Student: The nanobody covers a face of an SH3 domain-containing protein from a cyanobacterium, where exposed aromatic side chains sit beside a cluster of acidic ones, with loops around the edge.
The target's sequence: MPPQFPAAVTPPKYPFGTHCRWLLQPHADAGVVIGQVYAPDERDAPTRWSWVYLILLQPSSPSWGWIVADWVDEADLEPLEPSGRLG
The starting nanobody: QVQLVESGGGLVQAGGSLRLSCAASGRTVSKLSNGWFRQAPGKEREFVAAITARFSVIYYADSVKGRFTISRDNAKNTVYLQMNSLKPEDTAVYYCAATEGSHALYFEEYYDYWGQGTQVTVSS

Structure prediction before any mutation:
């Protein structure tokens, strides 16, 4: 039995098509949001609900040789900027 | 602190099966992703299989797909590697590993905790 669905759902931080990178990892995997799921995290007590994203990896990602897409919690992503620094 | 202990290794004939176990102890072990790696003599340690903490997403190296199955019993804090249709090239020391991360589980440098290893020998 899944845990009780919460009364309110916050909108996902990253819309479909957003380019993101993984936070806090030793290599630069990155990609684009191609899926979103609002799901319980039963590892927490009490159970918390959060957004999880399916990221289609860009081919330059080190993990590309192993997979083309992977799931990631919202808290573990940050957006890629469209270009480097402005100014 | 997390400690991992592998068991279940041994000598088996080609075509046979073996089940490895990895018992975890410590705080927050239910929040860890788990992996199995192996190292044959004279070779670098290589990825075998992994299972994520959240959603239990499973990954396998191509060399073991269809023959090995990773699973986890959260009630016992134990991860298993069921190895079927064993081949002599599966001979190695098998290590279980764990991390708080959930991505790039194929790379051993992402794992924070390691067991001591258990020997698997597959005779022809």
What holds the two together at the outset?

Tutor: Three regions of contact, counting residues sequentially along each chain. In the nanobody's second CDR loop, Arg54 forms salt bridges with the target's Asp41 and Asp73, Phe55 rests on Ala39 and Val52, and Tyr59 reaches Ile67 and Asp70. In the third, Tyr106 and Phe107 cover Pro62, Ser63, Trp66 and Ile67, His103 meets Trp22, Asp29 and Asp70, and Tyr110 sits by Pro26 and His27. In the first, Lys31 lies against Arg43, with Asp44 close by. All of this, structures and binding outcomes alike, is computed by models, and experiments might tell a different story.

Student: Start with asparagine in place of Arg54 plus tryptophan in place of Tyr106. Is that variant going to bind the target worse?

Tutor: No, about equally, by prediction, so the starting design remains the current lead. Arg54 bonds with Asp41, Asp73, Ser50 and the backbone of Ala39, while Asn54 keeps only faint contact with Asp41, Arg43 and Asp73. Trp106 still covers Ser63, Trp66 and Ile67 and adds a hydrogen bond to Ser63. Perhaps the larger aromatic offsets the lost charge, but the pair can't show that.

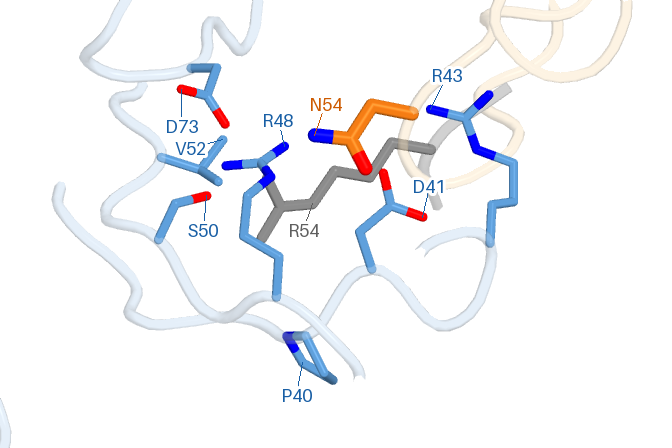
Asparagine in place of the binder's Arg54, near the target's Asp41, Ser50 and Asp73; the old side chain is gray, the new one orange and the target's residues blue. Only one of the repeated predictions is pictured each time, with dashes for its possible hydrogen bonds; the text follows the consensus of the predictions, so the two can differ.

Student: Suppose someone swapped in leucine for Phe55 and aspartate for Tyr110. Would that be an upgrade for binding?

Tutor: No, more of a wash in the predictions, and the lead stays put. Leu55 still rests on Val52 but gives up Ala39. At the far end of the third loop, Tyr110 bonds to Gln25 and His27 and lies on Pro26; Asp110 keeps a hydrogen bond to His27 alone. Both replacements retain part of the old contact, which may be why little changes.

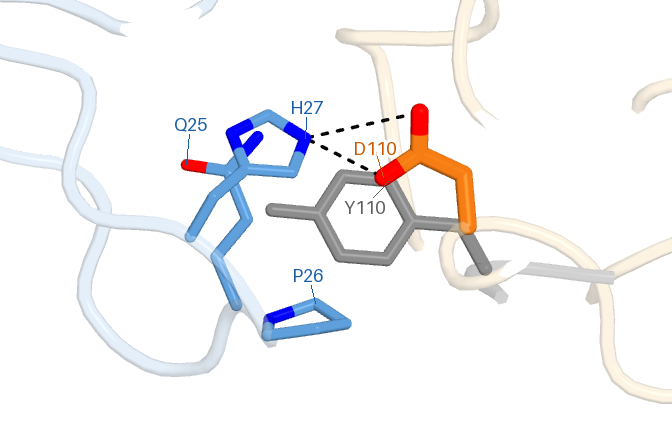
Aspartate in place of the binder's Tyr110, beside the target's Gln25, Pro26 and His27.

Student: Tag the variant with phenylalanine in place of Tyr106 with one of: better, worse, tie.

Tutor: Better, as predicted, and it becomes the current lead. Phe106 covers the same three target residues as Tyr106: Ser63, Trp66 and Ile67. The difference is one hydroxyl, which has no hydrogen bond to the target in the model. A likely reason is that a purely greasy ring pays less to be buried against Trp66 and Ile67. Nearby, Ser102 also gains hydrogen bonds to Asp73 and Asp76.

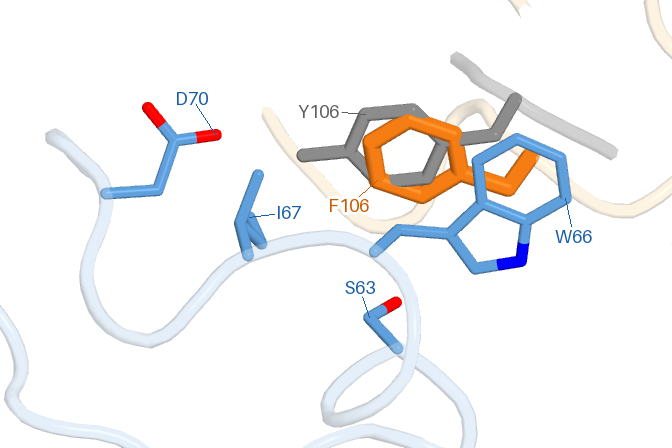
Phenylalanine in place of the binder's Tyr106, against the target's Ser63, Trp66 and Ile67.

Student: Next, serine in place of Phe55, together with arginine in place of Gly101. Is this variant going to bind the target worse?

Tutor: Yes, worse, the models say, so the lead is unchanged. In the lead, Phe55 lies across Ala39, Val52 and Trp71; Ser55 has no lasting contact with the target. Gly101 only grazes Trp22 and Asp76, and Arg101 finds no partner at all. Ser102 loses its hydrogen bonds too. A small polar side chain probably can't fill a greasy spot, though the arginine may share the blame.

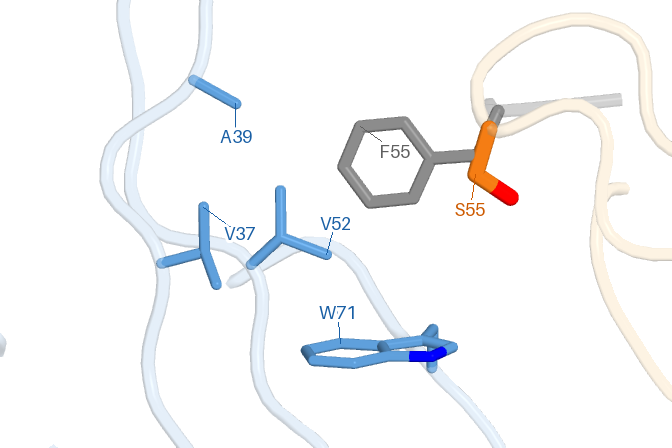
Serine in place of the binder's Phe55, near the target's Ala39, Val52 and Trp71.

Student: Suppose someone swapped in leucine for Phe106 and serine for Tyr110. Would that be an upgrade?

Tutor: No, a predicted downgrade, and the lead carries on. Leu106 holds on to Trp66 but lets go of Ser63 and Ile67. Ser110 only brushes Pro26 and His27, where Tyr110 has a hydrogen bond to the backbone of His27. Both new side chains are smaller, which plausibly leaves the loop less well anchored. The two substitutions can't be separated here.

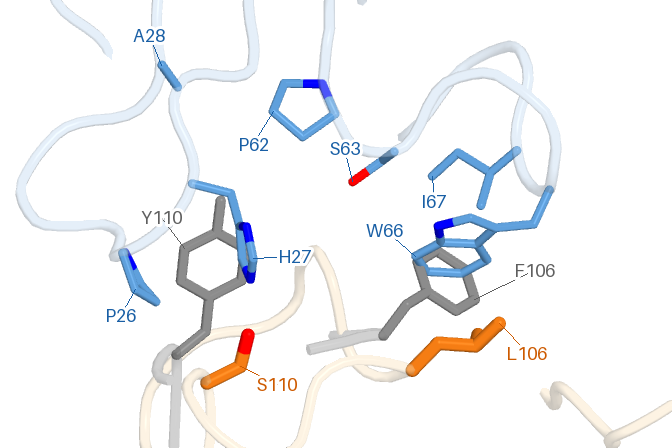
Leucine in place of the binder's Phe106 and serine in place of Tyr110, near the target's Trp66, Ile67, Pro26 and His27.

Student: Now the first loop. Tag the variant with serine in place of Lys31: better, worse or tie?

Tutor: Tie, on the predictions, so the lead doesn't change. Lys31 lies against the target's Arg43, and Ser31 hardly reaches it. Since lysine and arginine are both positively charged, that contact was probably worth little. His103 also trades its contacts with Asp29 and Asp70 for a hydrogen bond to Trp22.

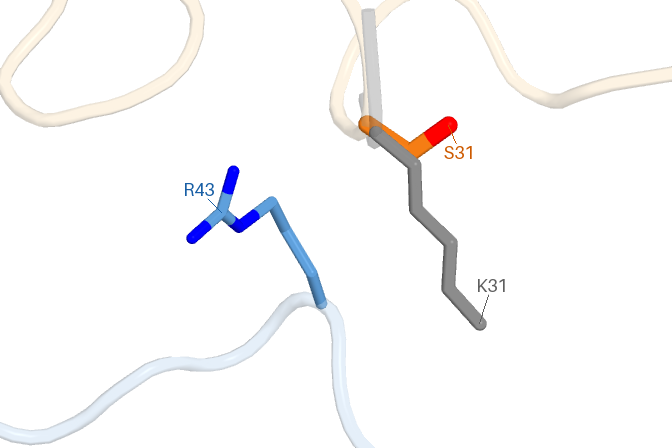
Serine in place of the binder's Lys31, beside the target's Arg43.

Student: What about arginine in place of Ala53, with aspartate in place of Tyr110? Is that variant going to bind worse?

Tutor: No, better, according to the models, and it takes over as the current lead. Ala53, in the second loop, only grazes Arg43; Arg53 forms salt bridges with Asp41 and Asp73. Asp110 has a hydrogen bond to His27, where Tyr110 bonded to that residue's backbone. A second positive charge beside the acidic cluster is a sensible explanation, but the pair was tested together, so the credit stays shared.

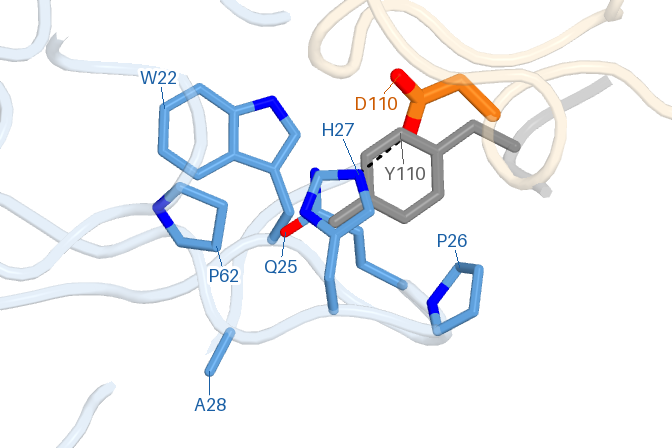
Aspartate in place of the binder's Tyr110, near the target's Pro26 and His27.

Student: Suppose someone swapped in aspartate for Tyr59. Would that be an upgrade for binding?

Tutor: No, a downgrade, by prediction, and the lead holds. Tyr59, at the end of the second loop, packs against Ile67 and hydrogen-bonds to Asp70. Asp59 does neither. It offers no ring for Ile67, and its negative charge is a poor match for Asp70, which likely accounts for the loss.

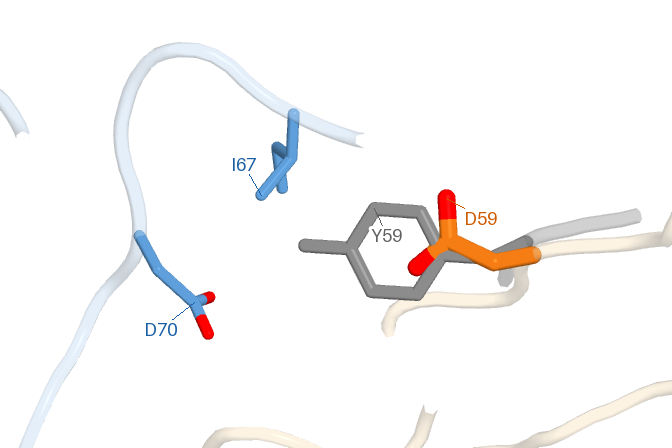
Aspartate in place of the binder's Tyr59, facing the target's Ile67 and Asp70.

Student: Tag this one: threonine in place of Ile58 and isoleucine in place of Ala104.

Tutor: Worse, in the predictions, so the lead remains. Residue 58 has no steady contact with the target before or after. Ala104, in the third loop, only skims its surroundings, whereas Ile104 packs against Trp22, Leu57, Ser63, Ile67 and Asp70. That looks like a gain, yet Ser102 loses its contacts with Asp73 and Asp76. Perhaps the bulkier side chain disturbs the loop; the contacts alone don't settle it.

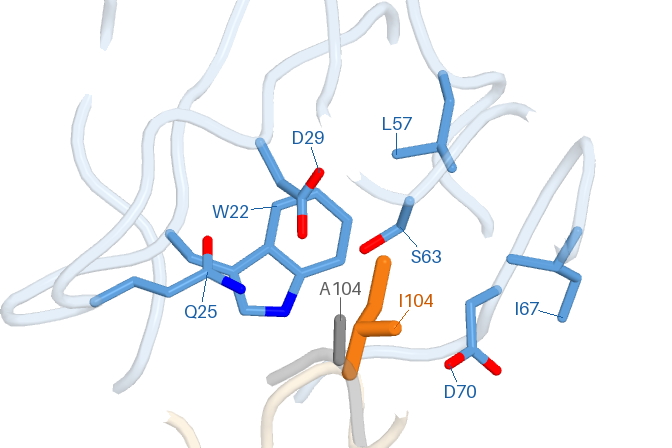
Isoleucine in place of the binder's Ala104, among the target's Trp22, Leu57, Ser63 and Ile67.

Student: Is the variant with tyrosine in place of Phe106 going to bind the target worse?

Tutor: Yes, worse, as modelled, and Phe106 stays in the lead. Tyr106 touches the same Ser63, Trp66 and Ile67, with no hydrogen bond to show for its hydroxyl. This restores the original residue in a changed background, and the verdict agrees with the earlier swap: the likely cost is burying a polar group among greasy neighbors. Some contacts with Gln25 and Pro26 disappear as well.

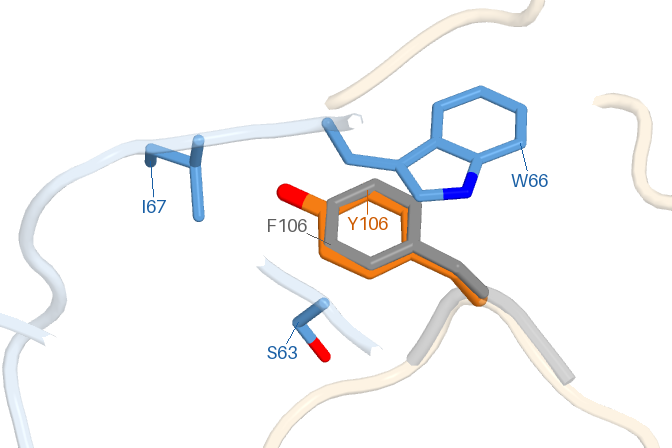
Tyrosine in place of the binder's Phe106, against the target's Ser63, Trp66 and Ile67.

Student: Suppose someone swapped in aspartate for Ser102. Would that be an upgrade?

Tutor: No, a downgrade, the models suggest, and the lead is kept. Ser102, in the third loop, hydrogen-bonds to the backbone of Asp73 and to Asp76, partly through its own backbone. Asp102 loses all of that. An added negative charge facing two aspartates is probably repelled.

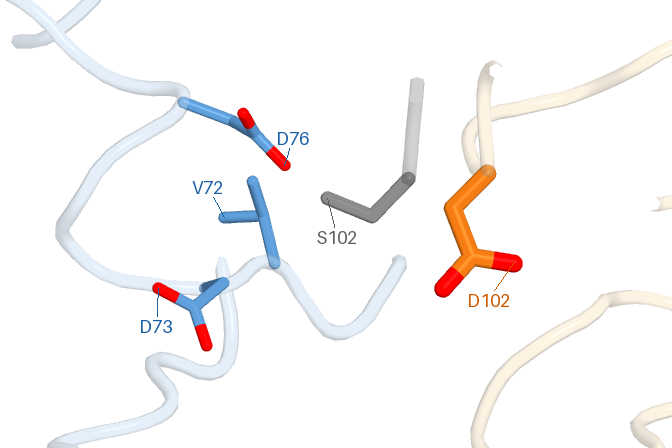
Aspartate in place of the binder's Ser102, near the target's Asp73 and Asp76.

Student: Tag the variant with leucine in place of both Tyr59 and Phe107.

Tutor: Worse, and by a wide margin in the predictions; the lead stands. Leu59 still packs on Ile67 but has lost the hydrogen bond to Asp70. Leu107 keeps His27 and gives up Pro62. Losing two aromatic rings at once may explain the size of the drop, though not how much each one contributes.

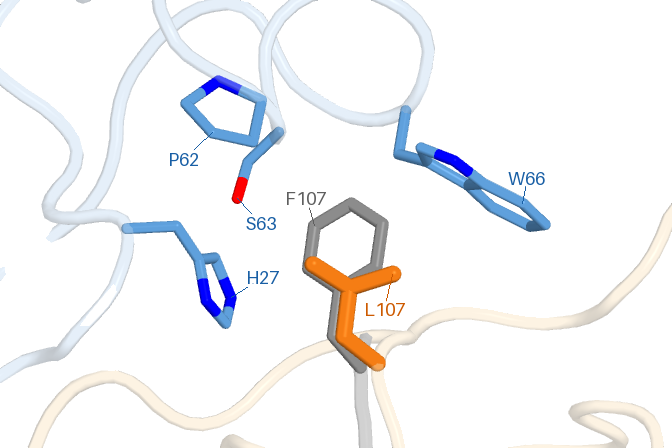
Leucine in place of the binder's Phe107, near the target's His27 and Pro62.

Student: Then tyrosine in place of Arg54 and histidine in place of Phe107. Is that variant going to bind worse?

Tutor: Yes, far worse, by prediction, so the lead is untouched. In the lead, Arg54 has salt bridges with Asp41 and Asp73, and Phe107 packs on His27 and Pro62. For the variant, the model can't place either new side chain reliably, so there are no new contacts to interpret. Losing a positive charge and a greasy ring together could well be the cause, but that is a guess.

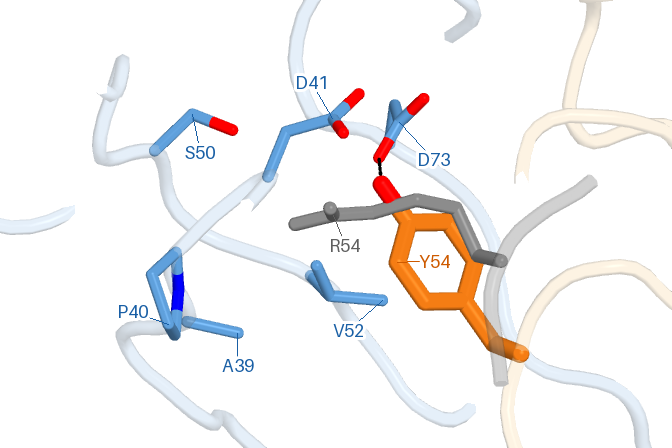
Tyrosine in place of the binder's Arg54, near the target's Asp41, Ser50 and Asp73.

Student: Suppose someone swapped in serine for Thr28, in the first loop. Would that be an upgrade for binding?

Tutor: No, more of a wash, as computed, and the lead is the same as before. Neither Thr28 nor Ser28 has steady contact with the target. The two are also chemically alike, small with a hydroxyl, so a flat result is unsurprising.

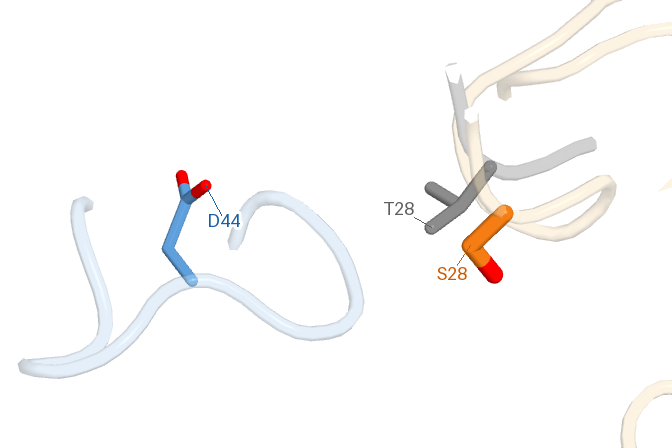
Serine in place of the binder's Thr28, with the target's Asp44 nearby.

Student: Tag this pair: serine in place of Lys31 and tyrosine in place of Leu32.

Tutor: Better, the predictions say, and it becomes the current lead. Lys31 lies against Arg43 and Asp44, while Ser31 just brushes Arg43. Neither Leu32 nor Tyr32 steadily touches the target. The contacts don't explain the gain. Serine at 31 tied when tried alone on an earlier lead, so Tyr32 may help indirectly, or the changed background may matter.

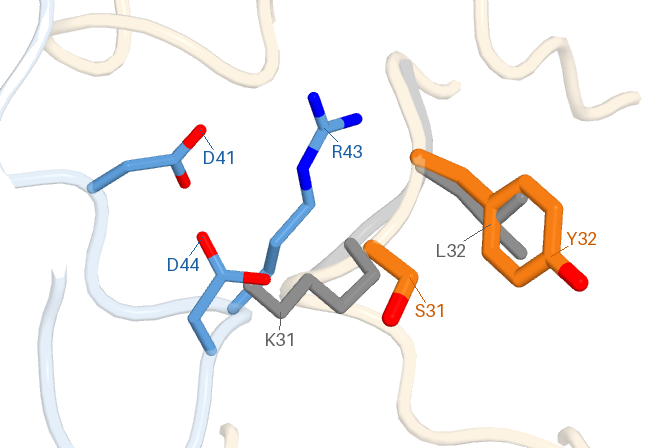
Serine in place of the binder's Lys31 and tyrosine in place of Leu32, near the target's Arg43 and Asp44.

Student: Is the variant with isoleucine in place of Arg54 going to bind the target worse?

Tutor: No, about equally, by prediction, so Arg54 stays in the lead. Arg54 has its salt bridges with Asp41 and Asp73; Ile54 instead packs on Val52, Trp71, Val72 and Asp73. Greasy contact seems to make up for lost charge here, since the acidic cluster lies right beside hydrophobic residues.

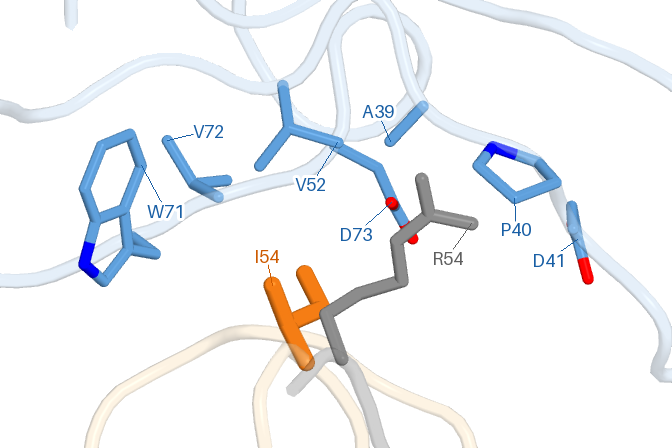
Isoleucine in place of the binder's Arg54, near the target's Asp41, Val52, Trp71 and Asp73.

Student: So which design comes out on top overall?

Tutor: The one carrying Ser31, Tyr32, Arg53, Phe106 and Asp110. It is predicted to bind far better than the starting nanobody, though the modelled interface earns only moderate confidence.
The final sequence: QVQLVESGGGLVQAGGSLRLSCAASGRTVSSYSNGWFRQAPGKEREFVAAITRRFSVIYYADSVKGRFTISRDNAKNTVYLQMNSLKPEDTAVYYCAATEGSHALFFEEDYDYWGQGTQVTVSS

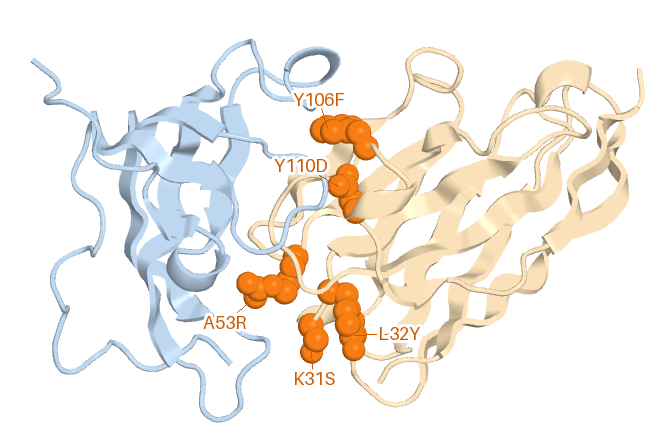
The whole final complex, with the target in pale blue, the binder in pale orange and the side chains that differ from the start as orange spheres.

Student: What does this target want from a binder, then?

Tutor: The predictions favor an aromatic, greasy center with positive charge beside it. At 106, facing Trp66 and Ile67, phenylalanine is the clearest choice: it beat tyrosine in both directions. Tyr59 suits Ile67 and Asp70, and aspartate there is unfavorable. Phe55 and Phe107 look worth keeping as rings, but that is less certain: leucine at 55 came with a tie, and 107 changed only in pairs.

Near Asp41 and Asp73, arginine at 53 looks helpful, though it arrived alongside Asp110. Position 54 is more forgiving, since isoleucine matched arginine there. At 102, near Asp73 and Asp76, a small serine that can hydrogen-bond is favored over a negative charge. By His27, aspartate at 110 is acceptable and perhaps useful. What to avoid is acid facing the target's aspartates, small polar residues where rings should pack, and extra bulk at 104, with the caution that the isoleucine there came with a second substitution.